Mutations in a nanobody against a DUF968 domain-containing protein

The target is a DUF968 domain-containing protein: MGGNLANSKAESDYMSAVASLGCIACRKMGYEGTPAEIHHIGNRTMGKRSSNYDTIPLCPIHHRTGPDAVHMNKKVFEAQFGTELELLKETVELLKIWRDSFV

The starting nanobody, numbered sequentially like the target, is: EVQLVESGGGLVKPGGSLRLSCAASGFTFSYGGMAWFRQAPGKEREFVSAILDPRFIYYADSVKGRFTISRDNAKNSLYLQMNSLRAEDTAVYYCAAVRLLGIGGKWTPIKVWGQGTLVTVSS

The predicted pose of the binder on its target:
Amino acid sequence: MGGNLANSKAESDYMSAVASLGCIACRKMGYEGTPAEIHHIGNRTMGKRSSNYDTIPLCPIHHRTGPDAVHMNKKVFEAQFGTELELLKETVELLKIWRDSFV
Amino acid sequence: EVQLVESGGGLVKPGGSLRLSCAASGFTFSYGGMAWFRQAPGKEREFVSAILDPRFIYYADSVKGRFTISRDNAKNSLYLQMNSLRAEDTAVYYCAAVRLLGIGGKWTPIKVWGQGTLVTVSS
Repeated sequence: MGGNLANSKAESDYMSAVASLGCIACRKMGYEGTPAEIHHIGNRTMGKRSSNYDTIPLCPIHHRTGPDAVHMNKKVFEAQFGTELELLKETVELLKIWRDSFV
Repeated sequence: EVQLVESGGGLVKPGGSLRLSCAASGFTFSYGGMAWFRQAPGKEREFVSAILDPRFIYYADSVKGRFTISRDNAKNSLYLQMNSLRAEDTAVYYCAAVRLLGIGGKWTPIKVWGQGTLVTVSS
């Protein structure tokens, strides 16, 4: 096994910040602070791979296991919470709002 | 309901050290980061340090290199380790949390403040 290609420090820092926001789907339901996993959004363009910057925070229920989870039923998920791209834009906006609220 | 309670303030000599704590409580805990501010007598409240996570930390220039912010998520607590204290660090220190709420389809920052803890740096 050769050397591992790991995420850059910038990418790891970004994904950590995204997770710290808590589940974006729960936030849209009015619940803050729900622990989140990182979900790499699926680009609709064939052959593209999501980057570590194309990530949104979802709890396990909305990410993987619930009836409206993105991995269980993407159409239902997006009807309830917005498209993955819309949620990505909101995630970036939330990070910016936090940074700006202290500086 | 989120509540913030600061502790650890006191009287300390110049060059000394002090560790402030802020306990956060409430069923829904704010995710938008936490911060320390301070207010000296006769002055406006000023930013000291903020943390979203261990890798997103900011310090005011006046405290950089002397103060260290940290957060213990298991205890819902925020800390400020203050070293090399100076007379100008004398102030009431406030813990703050930012809530990020969806209001009218826009994400809105709302700050929640603690009651403050007094730090006096004097000979």

All structures and binding changes described here are computed predictions, not measurements.

What happens in round 1, when the binder changes T to N at position 28 and L to K at position 101? Predicted affinity holds steady. In CDR1, T28 only grazes target E32, while N28 hydrogen bonds to the backbone of target G33. In CDR3, K101 gives up the leucine's faint contact with target E32. The pair brings no net gain, so the starting design remains the running best.

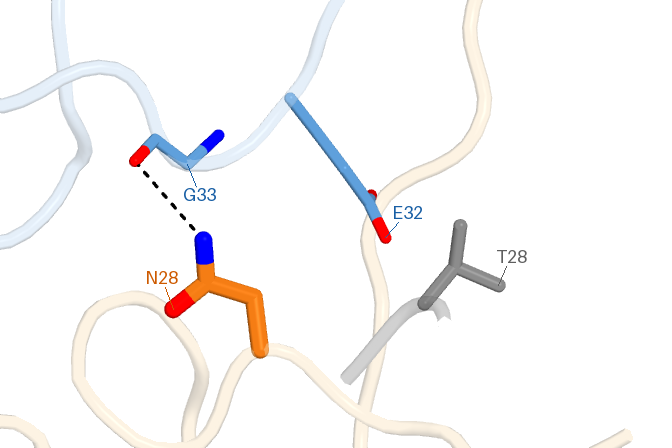
T to N at position 28 near target E32 and G33, with the old side chain in gray overlaid on the new pose, the new one in orange and target residues in blue. In every panel, a dashed line is a polar contact in that particular model; only those that persist from model to model count as bonds in the text.

How does round 2 fare with L to D at position 52 and R to L at position 99? Predicted affinity falls. Binder L52 in CDR2 rests against target A17, S20 and W98, and binder R99 in CDR3 forms a salt bridge with target E32. The variant cannot be placed reliably. Putting a charge on a largely nonpolar patch and removing a charge pair could each be costly.

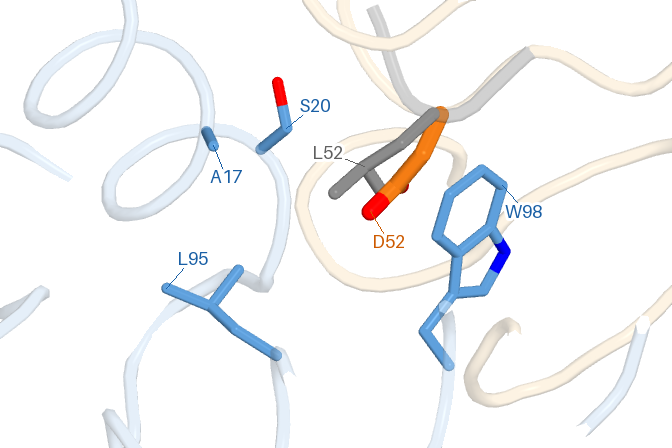
L to D at position 52, overlaid on the earlier pose beside target A17, S20, L95 and W98.

What about L to N at position 52 with F to L at position 56, in round 3? Predicted affinity falls here too. Both original side chains touch target A17, and the new arrangement is uncertain. Two losses with polar residues at position 52 suggest that its leucine matters, although neither round changes it alone.

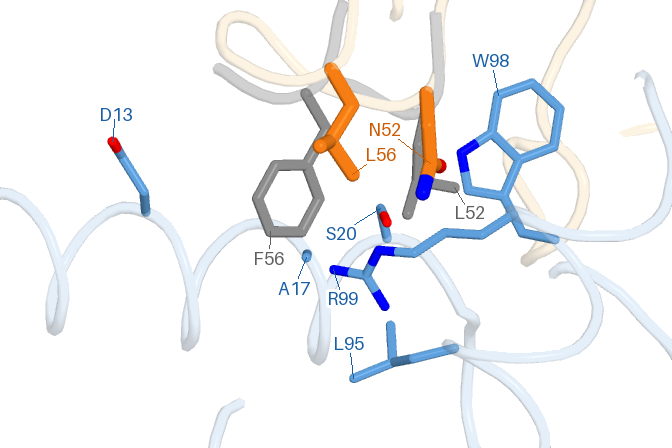
L to N at position 52 and F to L at position 56, with target residues including A17, S20 and W98.

What does G to I at position 33 do in round 4? It lowers predicted affinity. This CDR1 glycine lies just within reach of target W98 and F102. The variant has no dependable pose, but a branched side chain may be too bulky for the space beside those rings.

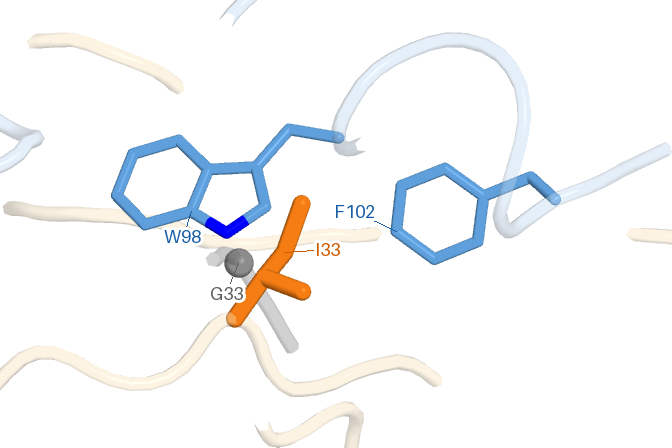
G to I at position 33, with target W98 and F102.

Round 5 combines R to L at position 55 with P to N at position 109; what follows? Predicted affinity drops. Binder R55 in CDR2 makes a salt bridge with target D13 and a hydrogen bond to the backbone of target S12, while binder P109 in CDR3 lies against target I97 and S101. With two mutations and no trustworthy structure, the loss cannot be assigned to either site.

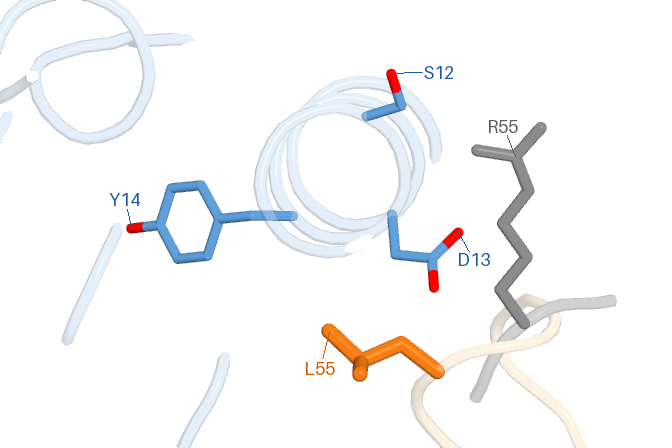
R to L at position 55, with target S12, D13 and Y14.

What is the effect of Y to F at position 58 in round 6? Predicted affinity is about the same. Either ring at this CDR2 position contacts target W98 and R99, so the hydroxyl seems dispensable. Binder D53 and R55 lose their hydrogen bonds to the target backbone at no evident cost.

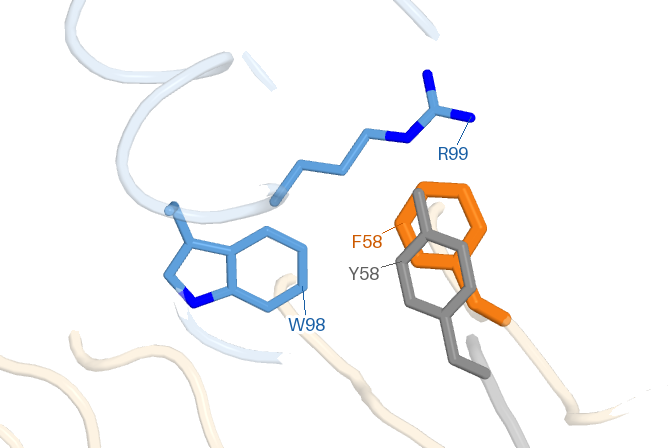
Y to F at position 58, with target W98 and R99.

How does the binder respond to R to N at position 55 in round 7? There is no real change in predicted affinity. N55 still touches target D13 but lacks the arginine's salt bridge and backbone hydrogen bond. Those bonds appear to add little, perhaps because water competes for the same groups. This casts some suspicion on the proline mutation in round 5, though leucine at 55 need not behave like asparagine.

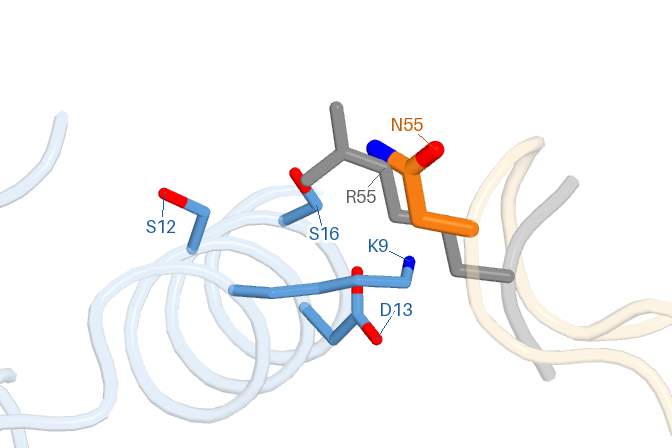
R to N at position 55, with target K9, S12, D13 and S16.

What comes of G to K at position 32 in round 8? Predicted affinity falls sharply. Binder G32 in CDR1 only brushes target W98, and no reliable pose emerges with lysine. A long, charged side chain may not fit so near that ring.

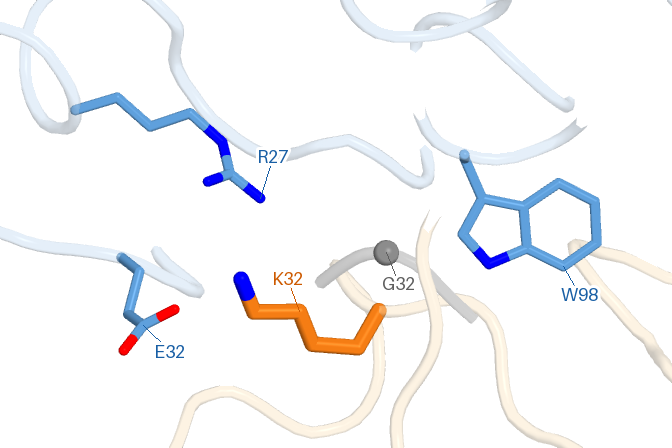
G to K at position 32, overlaid on the earlier pose beside target R27, E32 and W98.

And F to N at position 56, in round 9? Predicted affinity rises sharply, and this variant becomes the running best. F56 leans on target A17, whereas N56 contacts target D13 and hydrogen bonds to its backbone. Binder R55 also gains contact with target S16 while losing its bond to target S12. A compact amide probably suits this partly polar stretch of helix better than a large ring that cannot make such bonds.

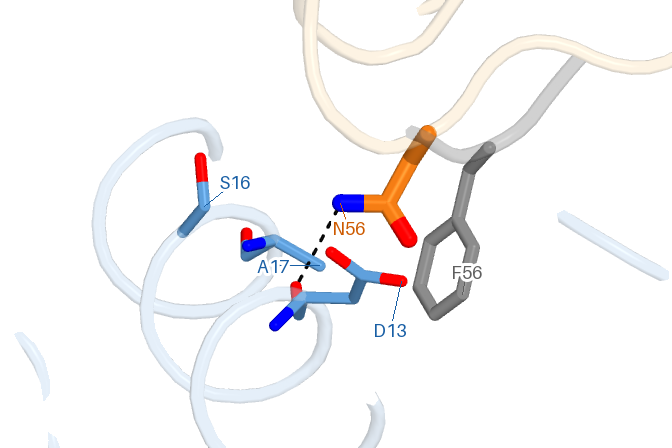
F to N at position 56, with target D13, S16 and A17.

Where does round 10 lead, with A to D at position 96 and L to R at position 100? Predicted affinity falls steeply. In CDR3, A96 is at the fringe of target F102, and L100 sits against target L94 and I97 while its backbone bonds to target R27. The variant's placement is uncertain. Both mutations bring charge toward hydrophobic residues, and either could explain the loss.

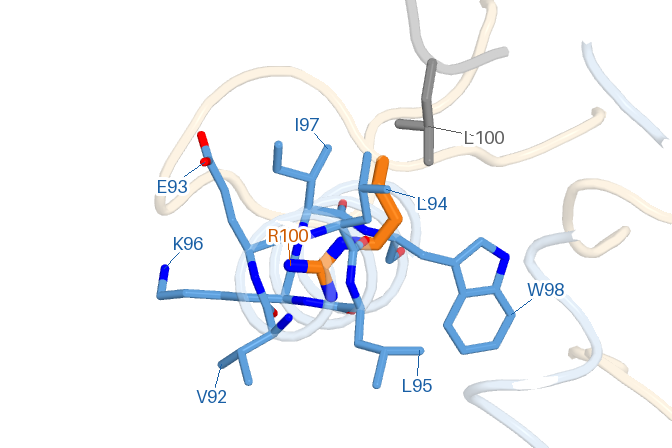
L to R at position 100, overlaid on the earlier pose beside target residues including L94, I97 and W98.

What does round 11 yield with G to L at position 102? Predicted affinity rises, and the mutation joins the running best. The CDR3 glycine has no lasting contact, but leucine reaches target K28, and neighboring binder L101 now settles against target E32. Lysine and glutamate carry hydrocarbon stems below their charged tips, which plausibly give these leucines a surface to cover.

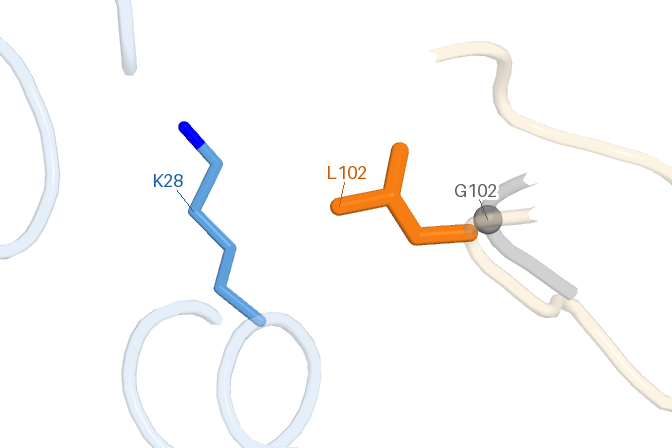
G to L at position 102, with target K28.

How does G to A at position 32 compare in round 12? Predicted affinity stays level, so glycine is kept. Glycine skims target S20, R27 and W98, and alanine skims only W98. The backbones of binder T28 and Y31 gain hydrogen bonds to the target, while binder D53 loses one. A methyl group seems to fit where lysine does not.

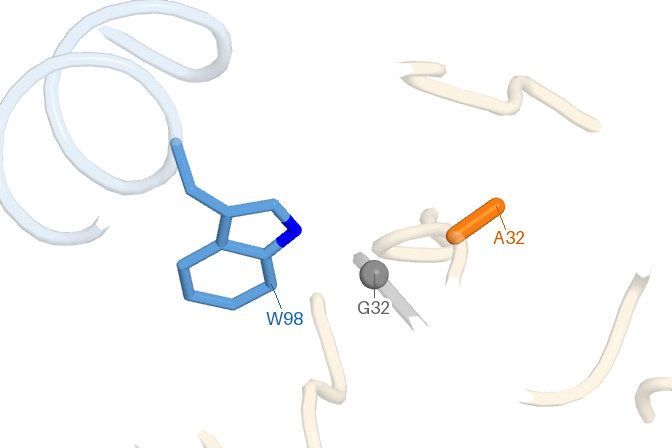
G to A at position 32, with target W98.

What happens with N to I at position 56 in round 13? Predicted affinity falls. Isoleucine touches target D13 and A17 but loses the hydrogen bond to the D13 backbone, and binder R55 loses packing against target D13 and S16. As with phenylalanine, nonpolar contact appears to be a poor substitute for the amide's bonding.

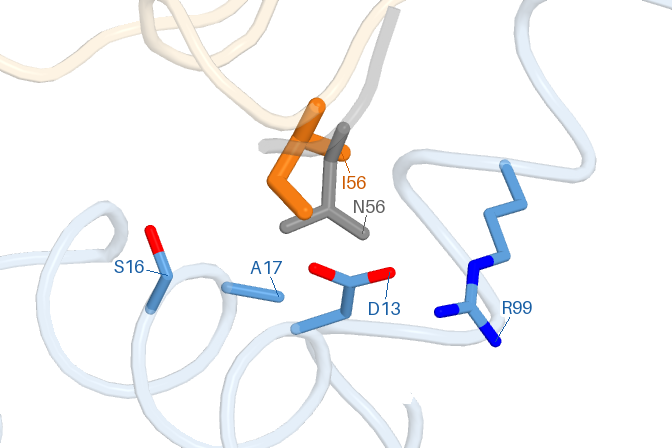
N to I at position 56, with target D13, S16, A17 and R99.

Round 14 changes R to H at position 55; what is the result? Predicted affinity hardly moves, and arginine stays. Histidine replaces the salt bridge to target D13 with a hydrogen bond and still contacts target S16. Together with round 7, this suggests that a polar residue suffices here without a full positive charge.

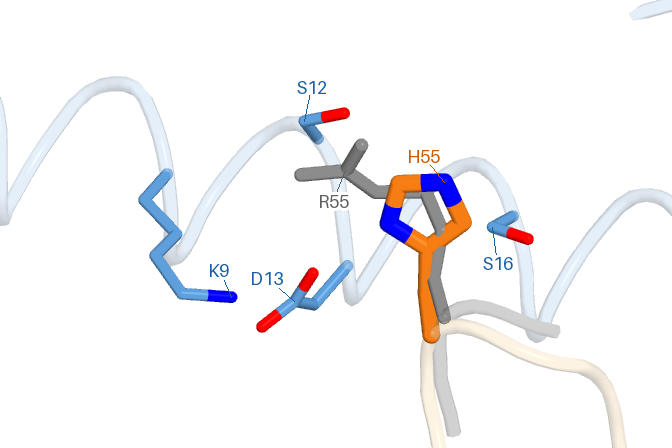
R to H at position 55, with target K9, S12, D13 and S16.

What do N to D at position 56 and P to A at position 109 do in round 15? They lower predicted affinity. D56 trades the bond to the target D13 backbone for a salt bridge with target R99. A109 scarcely reaches target I97, where proline fits closely, and binder D53 loses contacts with target S16 and A17. Aspartate's side chain cannot donate a hydrogen bond as asparagine's does, which may matter, but the missing proline could equally be responsible.

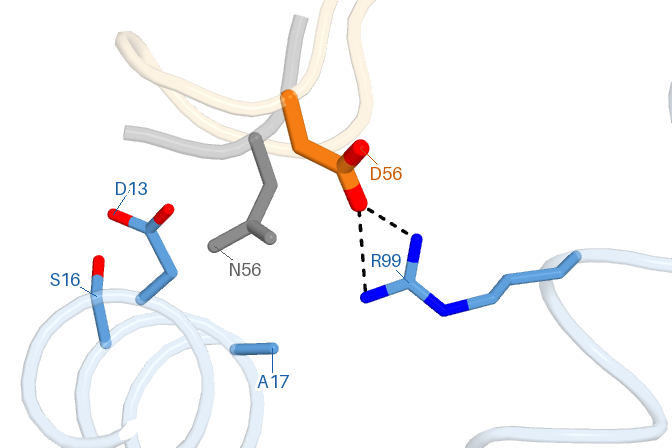
N to D at position 56, with target D13, S16, A17 and R99.

How does round 16 turn out, with Y to T at position 31 and D to G at position 53? Predicted affinity rises, and both mutations enter the running best. In CDR1, T31 keeps the tyrosine's contacts with target L21, G22 and G33, loses target S20, and adds a hydrogen bond to the target G33 backbone. In CDR2, G53 gives up the aspartate's bonds to target S16 and A17, while binder N56 picks up a bond to S16. Binder A50 shifts from target F102 to W98. Smaller residues may let the loops seat better, but neither mutation can be credited alone.

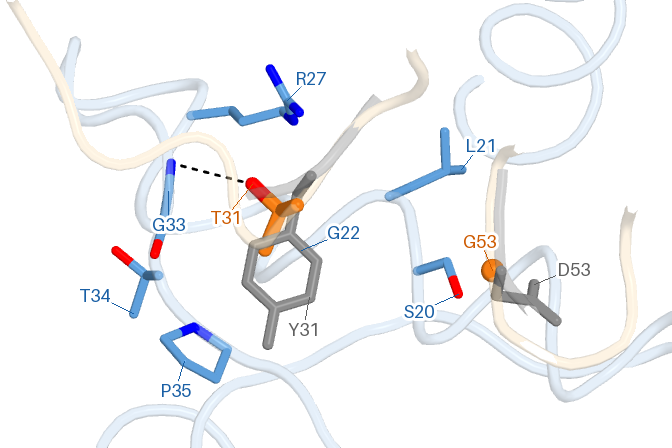
Y to T at position 31 and D to G at position 53, with target residues including S20, L21, G22 and G33.

On this background, what does G to A at position 32 do in round 17? Predicted affinity is again essentially unchanged, and glycine stays. Alanine loses the glycine's backbone hydrogen bond with target S20 and makes no persistent contact. Binder T31 exchanges its bond to target G33 for bonds to target R27 and E32, which may compensate.

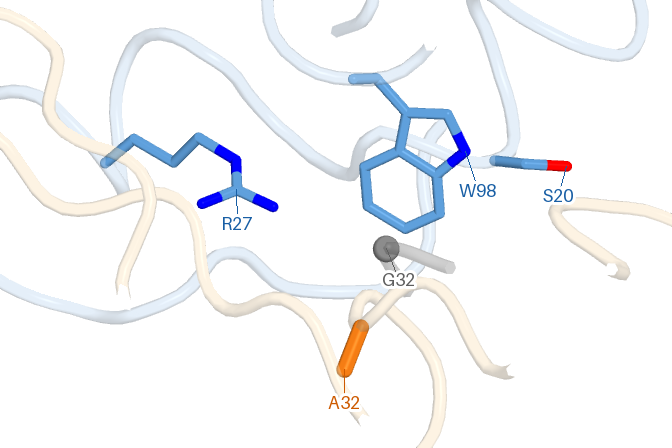
G to A at position 32, with target S20, R27 and W98.

What follows from W to V at position 107 in round 18? Predicted affinity falls a long way. The CDR3 tryptophan spans target R27, K28, E90 and L94 and hydrogen bonds to E90. Valine reaches only target E93, L94 and I97, and binder L101 loses contact with target E32. The large ring probably bridges two helical segments of the target in a way that valine cannot.

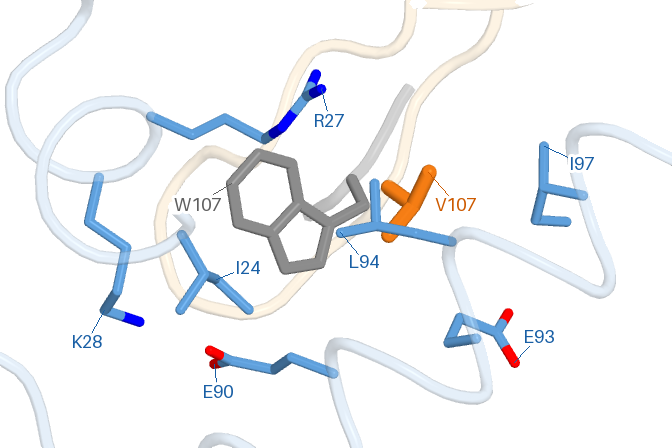
W to V at position 107, with target residues including R27, K28, E90 and L94.

The best design overall comes from round 16, with predicted affinity far above that of the start. It carries Y to T at position 31, D to G at position 53, F to N at position 56 and G to L at position 102.

Its sequence is: EVQLVESGGGLVKPGGSLRLSCAASGFTFSTGGMAWFRQAPGKEREFVSAILGPRNIYYADSVKGRFTISRDNAKNSLYLQMNSLRAEDTAVYYCAAVRLLLIGGKWTPIKVWGQGTLVTVSS

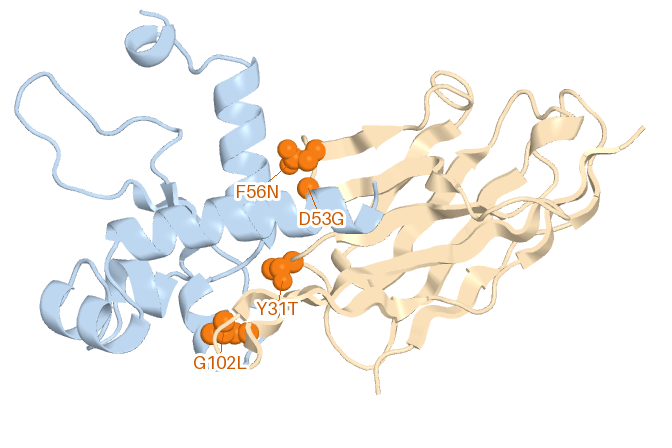
The final complex, with the target in pale blue, the binder in pale orange and side chains that differ from the start as orange spheres.

Against this target, the predictions favor a neutral amide at binder position 56, able to hydrogen bond along target D13, S16 and A17. In CDR3 they favor tryptophan at 107, reaching from target R27 to L94, and leucine at 102 against target K28. Threonine at 31 and glycine at 53 are favored as a pair. Binder L52, L100 and P109 cover nonpolar parts of the target and binder R99 pairs with target E32, although the case for keeping them rests on double mutations. Framework F37 and F47 contact target F102 but are untested.

There is latitude at binder position 55 for arginine, asparagine or histidine, and at 58 for tyrosine or phenylalanine. The predictions disfavor large side chains at binder positions 32 and 33, hydrophobic ones at 56, a small one at 107 and, less certainly, new charges facing the target's hydrophobic L94, I97, W98 and F102.